Interviewer: The target is a DUF3253 domain-containing protein from leotiomyceta, possibly a single domain, and the binder is a nanobody. Both are numbered sequentially.

Target: MPTPQNPLHTHLIRLLDARAYPKTICPSEVARALSASELQALDASEWRDVMPAIREAVWEMRDRGEVEIMQRGEVLGSEVGLEDVRGPIRVRLVRGNES

Starting nanobody: AVQLQASGGGFVQPGGSLRLSCAASGFTSSLRAMGWFRQAPGKEREFVSAISAVMGFTYYADSVKGRFTISRDNSKNTVYLQMNSLRAEDTATYYCARYKVASGRGNSPPGGYDVWGQGTQVTVSS

Structure prediction before any mutation:
């Protein structure tokens, strides 16, 4: 059984797994899931401090085919990089993606 | 103060092993991509390995795949490079580094890293 040492990994996977396709999460749901002790362990003053790390995790998962990233109801094309995106995004597991 | 402290270098025979450590202070290393680079005399600094922030995905230069393993221990705020089956061409000064933005892909050129540790010498010779 894997034991992730990063609480953001734990919350990201948990929230993605719990959200039934085709519904999505936003990255801020992951950040806001941190407890006070988890924030302290990450040396973060508040949940917004971890948003850049969560966005990168989402793009890494997308590049591996694990999630799709959406804006305004549309899945972003594979050519769209993290640095190209402005505004809110939504994330969901790719249909049928398991273990 | 933000610092990286690399250690674990030494002299080893071909086929031997070494484990490098990179202790981070002043920031939480699990929120940043972290990498290892090396530089031999007369050569440019080259990418060796990286580990991504949240997901912990690992990346390796082709020359070290299957021989080197990068890992992270968040409880010690430390990144490791396990080097097995060492060869003479692995001789270099090894540097650990922190990717300059939280959105680290890890396999970026050296200019993408903003904090560098002091180098630790690895010498592989019979």
């Amino acid at each position: 059984m894997p034991t992730p040492q990063n609480p953001l990994h734990t919350h990201l996977i948990r929230l993605l797994d719990a959200r039934a396709y085709p519904k999505t999460i936003c990255p801020s749901e992951v950040a806001r899931a941190l407890s006070a002790s988890e924030l302290q362990a990450l040396d973060a003053s508040e949940w917004r401090d971890v948003m850049p790390a969560i966005r990168e995790a989402v793009w890494e998962m997308r590049d591996r085919g694990e999630v799709e990233i959406m804006q305004r109801g549309e899945v972003l094309g594979s050519e769209v990089g993290l640095e190209d995106v402005r505004g809110p995004i939504r994330v969901r597991l790719v249909r049928g993606n398991e273990s | 103060a933000v610092q990286l402290q690399a250690s674990g270098g030494g002299f080893v025979q071909p086929g031997g092993s070494l484990r490098l450590s990179c202790a981070a202070s002043g920031f939480t290393s699990s929120l940043r991509a972290m990498g290892w680079f090396r530089q031999a005399p007369g050569k440019e600094r080259e990418f060796v390995s990286a580990i991504s922030a949240v997901m912990g995905f690992t990346y390796y230069a082709d020359s070290v795949k299957g021989r080197f393993t990068i890992s992270r221990d968040n409880s010690k705020n430390t990144v490791y490079l396990q080097m097995n089956s060492l060869r003479a061409e692995d001789t270099a000064t090894y540097y650990c580094a922190r990717y300059k933005v939280a959105s680290g892909r890890g396999n970026s050129p050296p200019g993408g890293y903003d904090v560098w540790g002091q180098g630790t010498q690895v010498t592989v010779s019979s």

Where do they meet?

Designer: On a mostly helical surface. The nanobody's CDR1 loop lies by target N6, L42 and V50, CDR2 covers target L8, H9 and a helix around E60, and CDR3 reaches target D63. All structures and outcomes here come from computation, not experiment.

Interviewer: Each trial alters the best design so far, called the parent. What does S52G+F57D+Y59F do in CDR2?

Designer: Predicted affinity decreases sharply, and the nanobody cannot be placed reliably. In the parent, binder S52 and Y59 hydrogen-bond to target E60, while F57 rests against target E60 and R64. Removing hydroxyls and adding negative charge beside a glutamate could each hurt, but the trial cannot separate them.

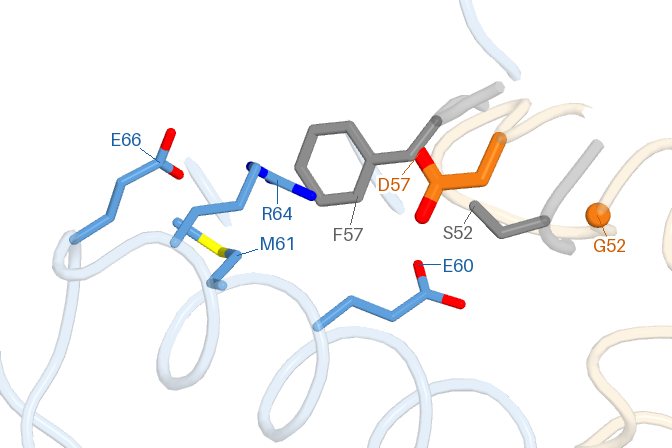
F57D and S52G appear near target E60 and R64, with old side chains gray, new ones orange and target residues blue. Throughout, dashed lines are the polar contacts of just the one model drawn; some don't hold up in repeat predictions, and the text doesn't count them.

Interviewer: And V54A?

Designer: The predicted effect is strongly negative. Binder V54 nestles among target L8, H9, A53 and A57. Alanine, which yields no dependable complex, is probably too small to fill that largely nonpolar hollow.

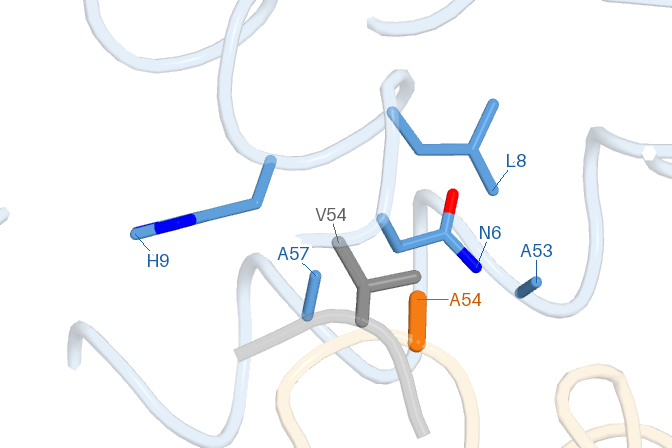
V54A is shown among target L8, H9, A53 and A57.

Interviewer: What about A53M, next door on the binder?

Designer: It is a far poorer predicted binder. Alanine grazes target N6; methionine makes a backbone hydrogen bond there, while binder L31 loses target V50. Extra bulk may shift the fit, though these contacts hardly explain so large a drop.

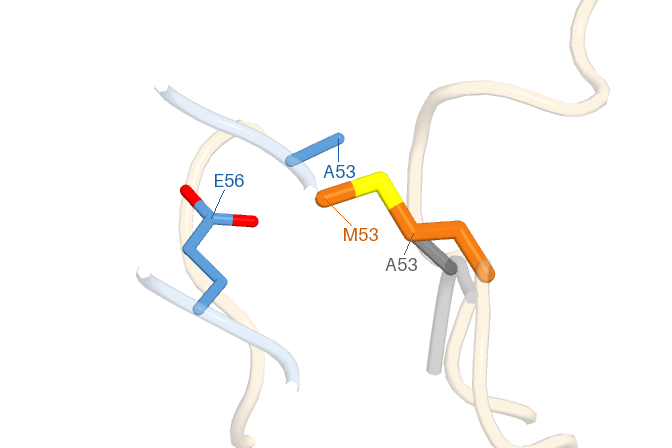
Binder change A53M appears beside target A53 and E56.

Interviewer: How does L31W fare in CDR1?

Designer: It is predicted to weaken binding greatly. Binder L31 sits against target L42 and V50, and tryptophan leaves no trustworthy arrangement. Its double ring may be too big for that hydrophobic patch.

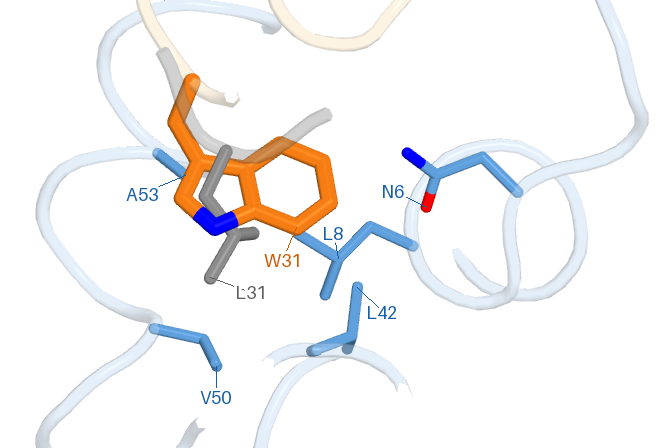
L31W is drawn with target L42, V50 and A53.

Interviewer: And S103N in CDR3?

Designer: Predicted affinity is about unchanged. Serine skims target P52, E56 and L82. The longer asparagine settles against L82 without evident benefit, so the parent stays.

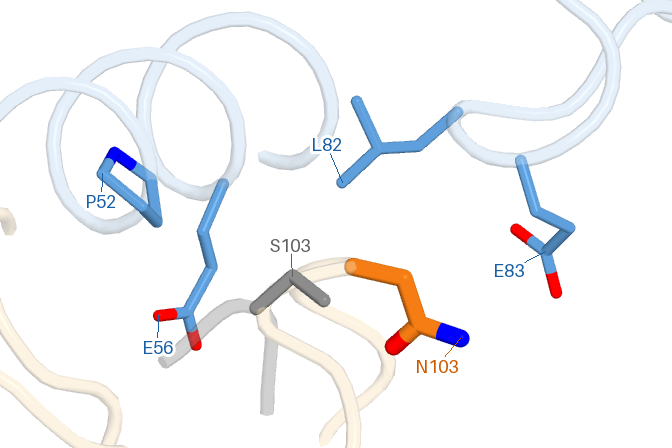
S103N appears near target P52, E56 and L82.

Interviewer: What happens with F57V?

Designer: It is inferior by the score. Valine still meets target E60 and R64, and binder M55 now touches E60 too. The contacts alone don't explain the loss, but a flat ring may cover those long side chains better.

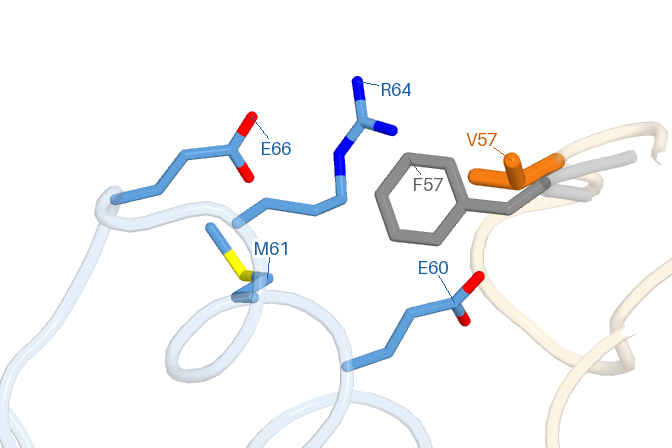
F57V is shown with target E60, M61 and R64.

Interviewer: And S52G+F57M+R105Q?

Designer: Predicted affinity decreases steeply, with no reliable placement. The binder gives up the hydroxyl that bonds to target E60, the ring against target R64, and the charge for a salt bridge with target D63. Any of these could contribute.

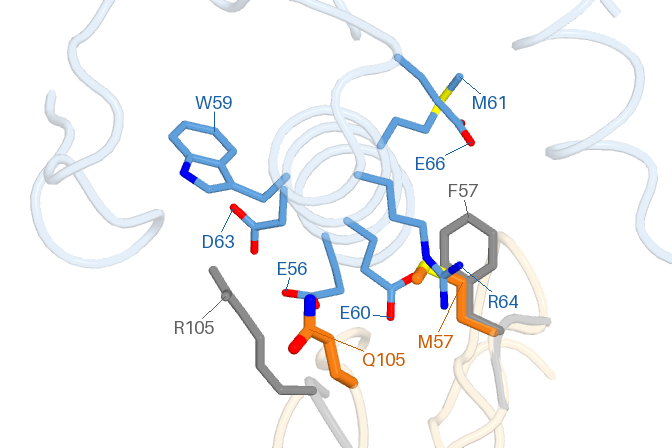
R105Q and F57M are overlaid on the parent's pose near target E60, D63 and R64.

Interviewer: What of S52N+A53S+R105Y?

Designer: The predicted effect is again strongly negative, and the binding arrangement is uncertain. Asparagine may not reproduce serine's bond to target E60, the new serine adds polarity near target N6, and tyrosine cannot form a salt bridge with target D63. No single change can be blamed.

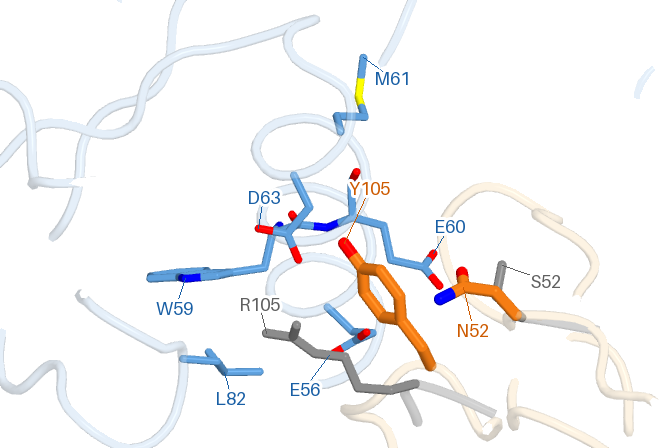
R105Y and S52N are overlaid on the parent's pose near target E60 and D63.

Interviewer: How about G106Y in CDR3?

Designer: It is predicted to strengthen binding and becomes the parent. Glycine has no lasting target contact, whereas tyrosine lies against target E56 and E60 and hydrogen-bonds to both. Glutamates offer a carbon stem for packing and a tip that accepts hydrogen bonds, which plausibly suits tyrosine.

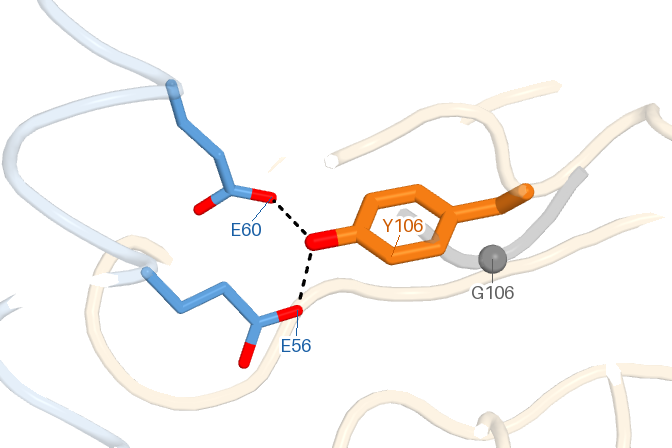
G106Y appears beside target E56 and E60.

Interviewer: And T28P+Y99V+A102G on that parent?

Designer: Predicted affinity increases, and all three changes carry forward. Binder T28 touches target L42 and bonds to its backbone, while proline leans on target D43 instead. Binder position 99 has no steady contact either way. Binder A102 only brushes target L82 and E83, but glycine makes a backbone hydrogen bond to target E56. The credit cannot be divided.

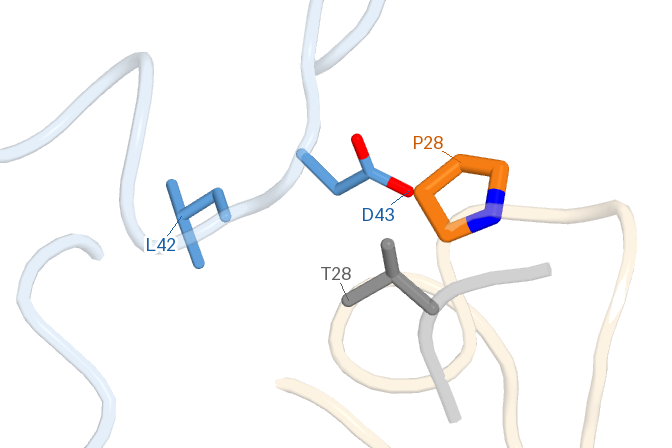
T28P is drawn with target L42 and D43.

Interviewer: What does F57Q do?

Designer: It gives a poorer predicted binder. Glutamine trades packing against target E60 and R64 for a hydrogen bond to R64. Binder M55 gains contact with E60, and binder Y59 recovers its E60 bond, absent in this parent. As with valine, such gains apparently cannot replace the ring.

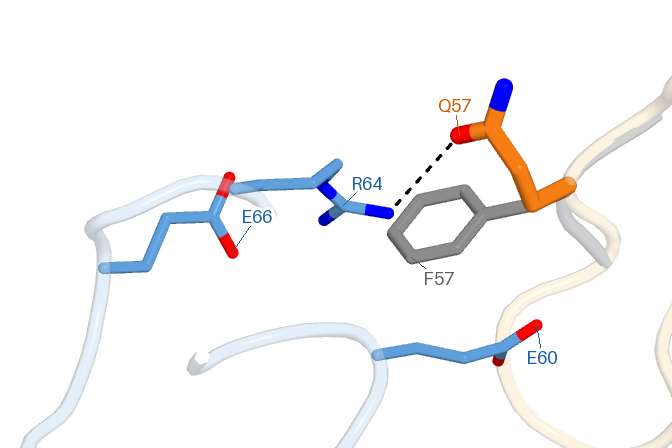
F57Q is shown near target E60, R64 and E66.

Interviewer: And S52V alone?

Designer: It is far inferior by the score. Serine donates a hydrogen bond to target E60, while valine merely presses against it. A branched, nonpolar group probably crowds the carboxylate and deprives it of a partner. This isolates a position previously changed only in combinations.

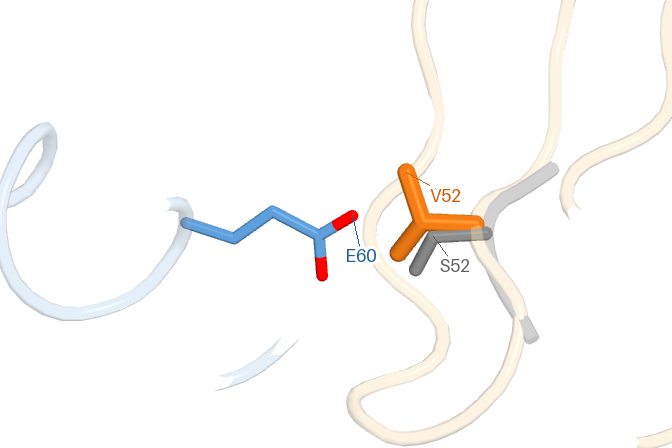
S52V appears next to target E60.

Interviewer: What about S29F in CDR1?

Designer: The predicted effect is positive, making this the parent. Neither residue holds a target contact, yet binder A53 gains a backbone hydrogen bond to target N6, and binder Y59 bonds to target E60 again. Phenylalanine may act indirectly by settling the loops.

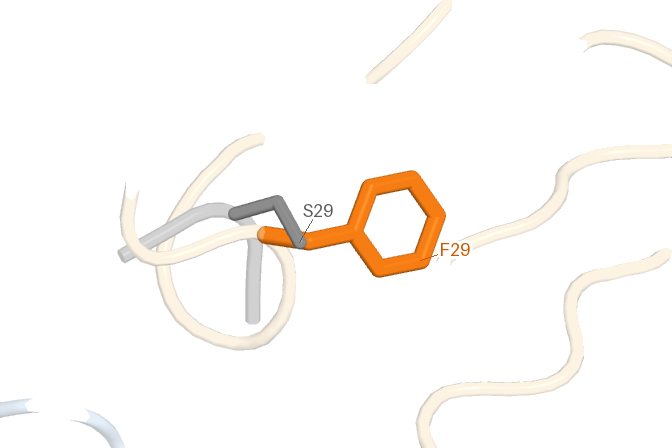
S29F is shown with no target residue close enough to draw.

Interviewer: And its neighbour, S30L?

Designer: Predicted affinity stays level, so the parent stands. Leucine keeps the backbone bond to target N6 and adds packing against target N6 and L42. Binder F57 gains target M61, but binder L31 loses target A53, so the shifts may cancel.

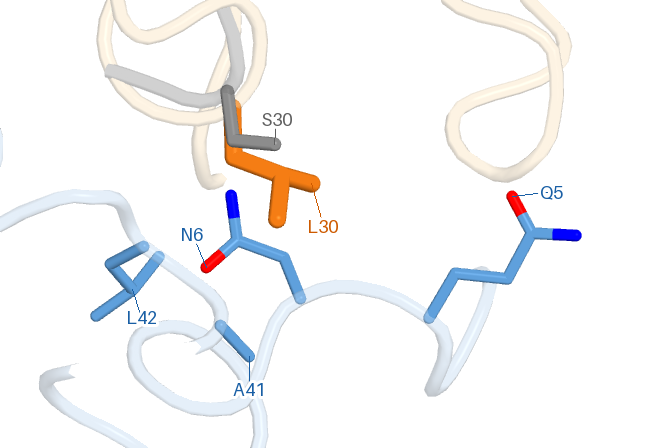
S30L is drawn with target N6 and L42.

Interviewer: How does G104R fare?

Designer: Its predicted effect is roughly neutral, and it is not kept. Glycine scarcely reaches target L82. Arginine lies against target W59 and L82 and forms a salt bridge with target D63. However, it approaches the positive target R62, and binder Y106 loses its packing against target E60, perhaps offsetting the gains.

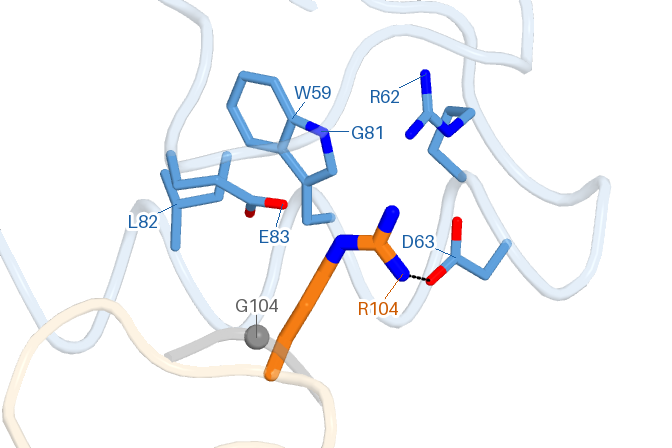
G104R appears among target W59, R62, D63 and L82.

Interviewer: And Y106T?

Designer: It is about equal by the score, so tyrosine stays. In this parent, binder Y106 only rests against target E60, and threonine hydrogen-bonds to that glutamate instead. Either way of engaging it seems to serve, so the ring appears dispensable.

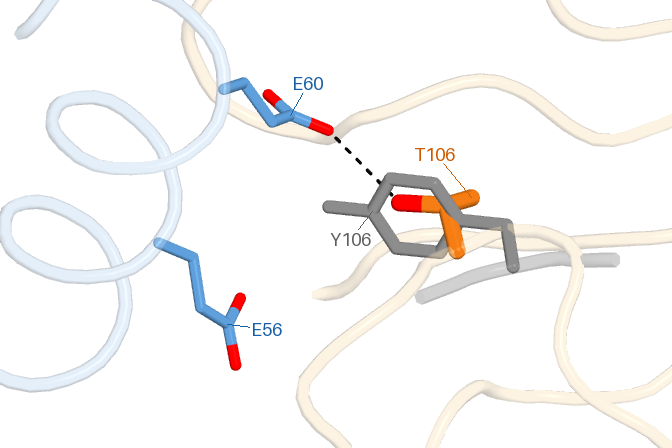
Y106T is shown beside target E56 and E60.

Interviewer: What comes of L31F+V101A+Y106K?

Designer: The combination is predicted to weaken binding. Phenylalanine keeps leucine's contacts with target L42, V50 and A53, adding A44 and D49. Alanine only grazes target P52, where valine packs, and lysine replaces tyrosine's packing with a salt bridge to target E60. Added contacts need not mean a better fit, and the responsible change is unclear.

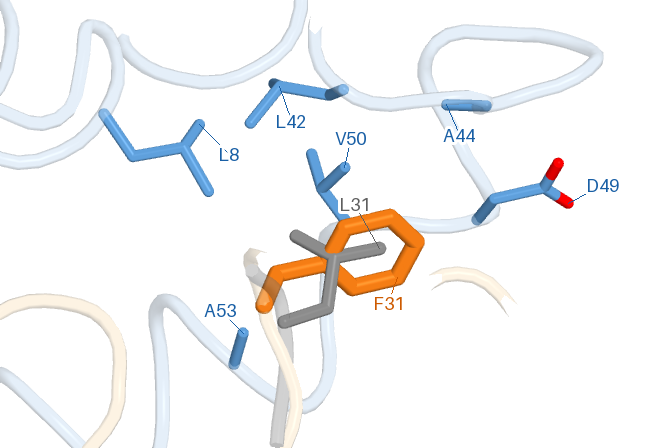
L31F is drawn with target L42, A44, D49, V50 and A53.

Interviewer: And V101G by itself?

Designer: Predicted affinity hardly moves, and the parent remains. Glycine gives up valine's packing against target P52 and just brushes target E56. That tolerance suggests V101A is not the main problem in the preceding combination.

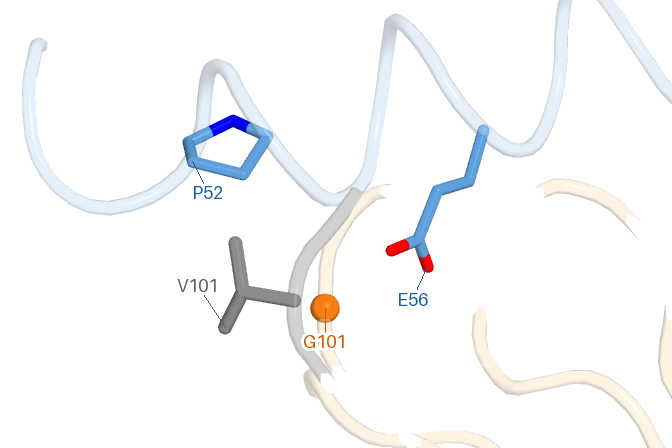
V101G appears near target P52 and E56.

Interviewer: Which design is best overall?

Designer: The one carrying T28P+S29F+Y99V+A102G+G106Y. It is a far better predicted binder than the start, with a confidently modelled interface.

Its sequence: AVQLQASGGGFVQPGGSLRLSCAASGFPFSLRAMGWFRQAPGKEREFVSAISAVMGFTYYADSVKGRFTISRDNSKNTVYLQMNSLRAEDTATYYCARVKVGSGRYNSPPGGYDVWGQGTQVTVSS

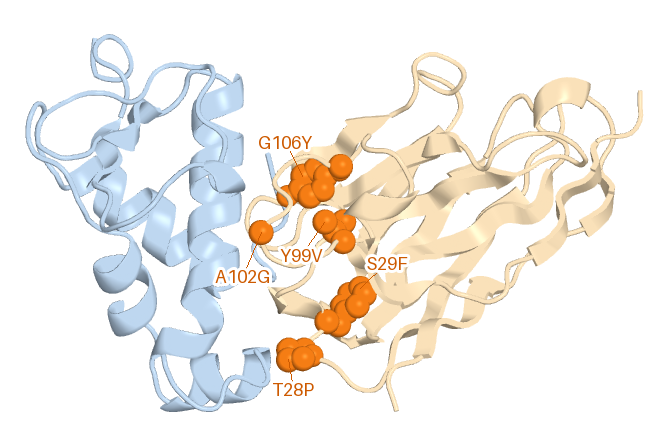
The whole complex shows the target in pale blue, the binder in pale orange and side chains differing from the start as orange spheres.

Interviewer: So what does this target want from a binder?

Designer: The predictions favor a closely fitted CDR2. On the binder, that means a small hydrogen-bond donor at 52 for target E60, valine at 54 filling the hollow by target L8 and A57, and an aromatic ring at 57 across target E60 and R64. Binder M55 and Y59 add packing and a hydrogen bond, though neither is tested alone.

Around that core, they favor leucine at binder 31 for the hydrophobic patch, tyrosine or threonine at 106 to engage target E60, and phenylalanine at 29, probably as indirect support. Binder P28, V99 and G102 are supported only as a group, while 30, 101, 103 and 104 tolerate the single changes tried. The changes to avoid are added bulk at binder 31 or 53, a smaller side chain at 54, a nonpolar one at 52, and loss of the ring at 57.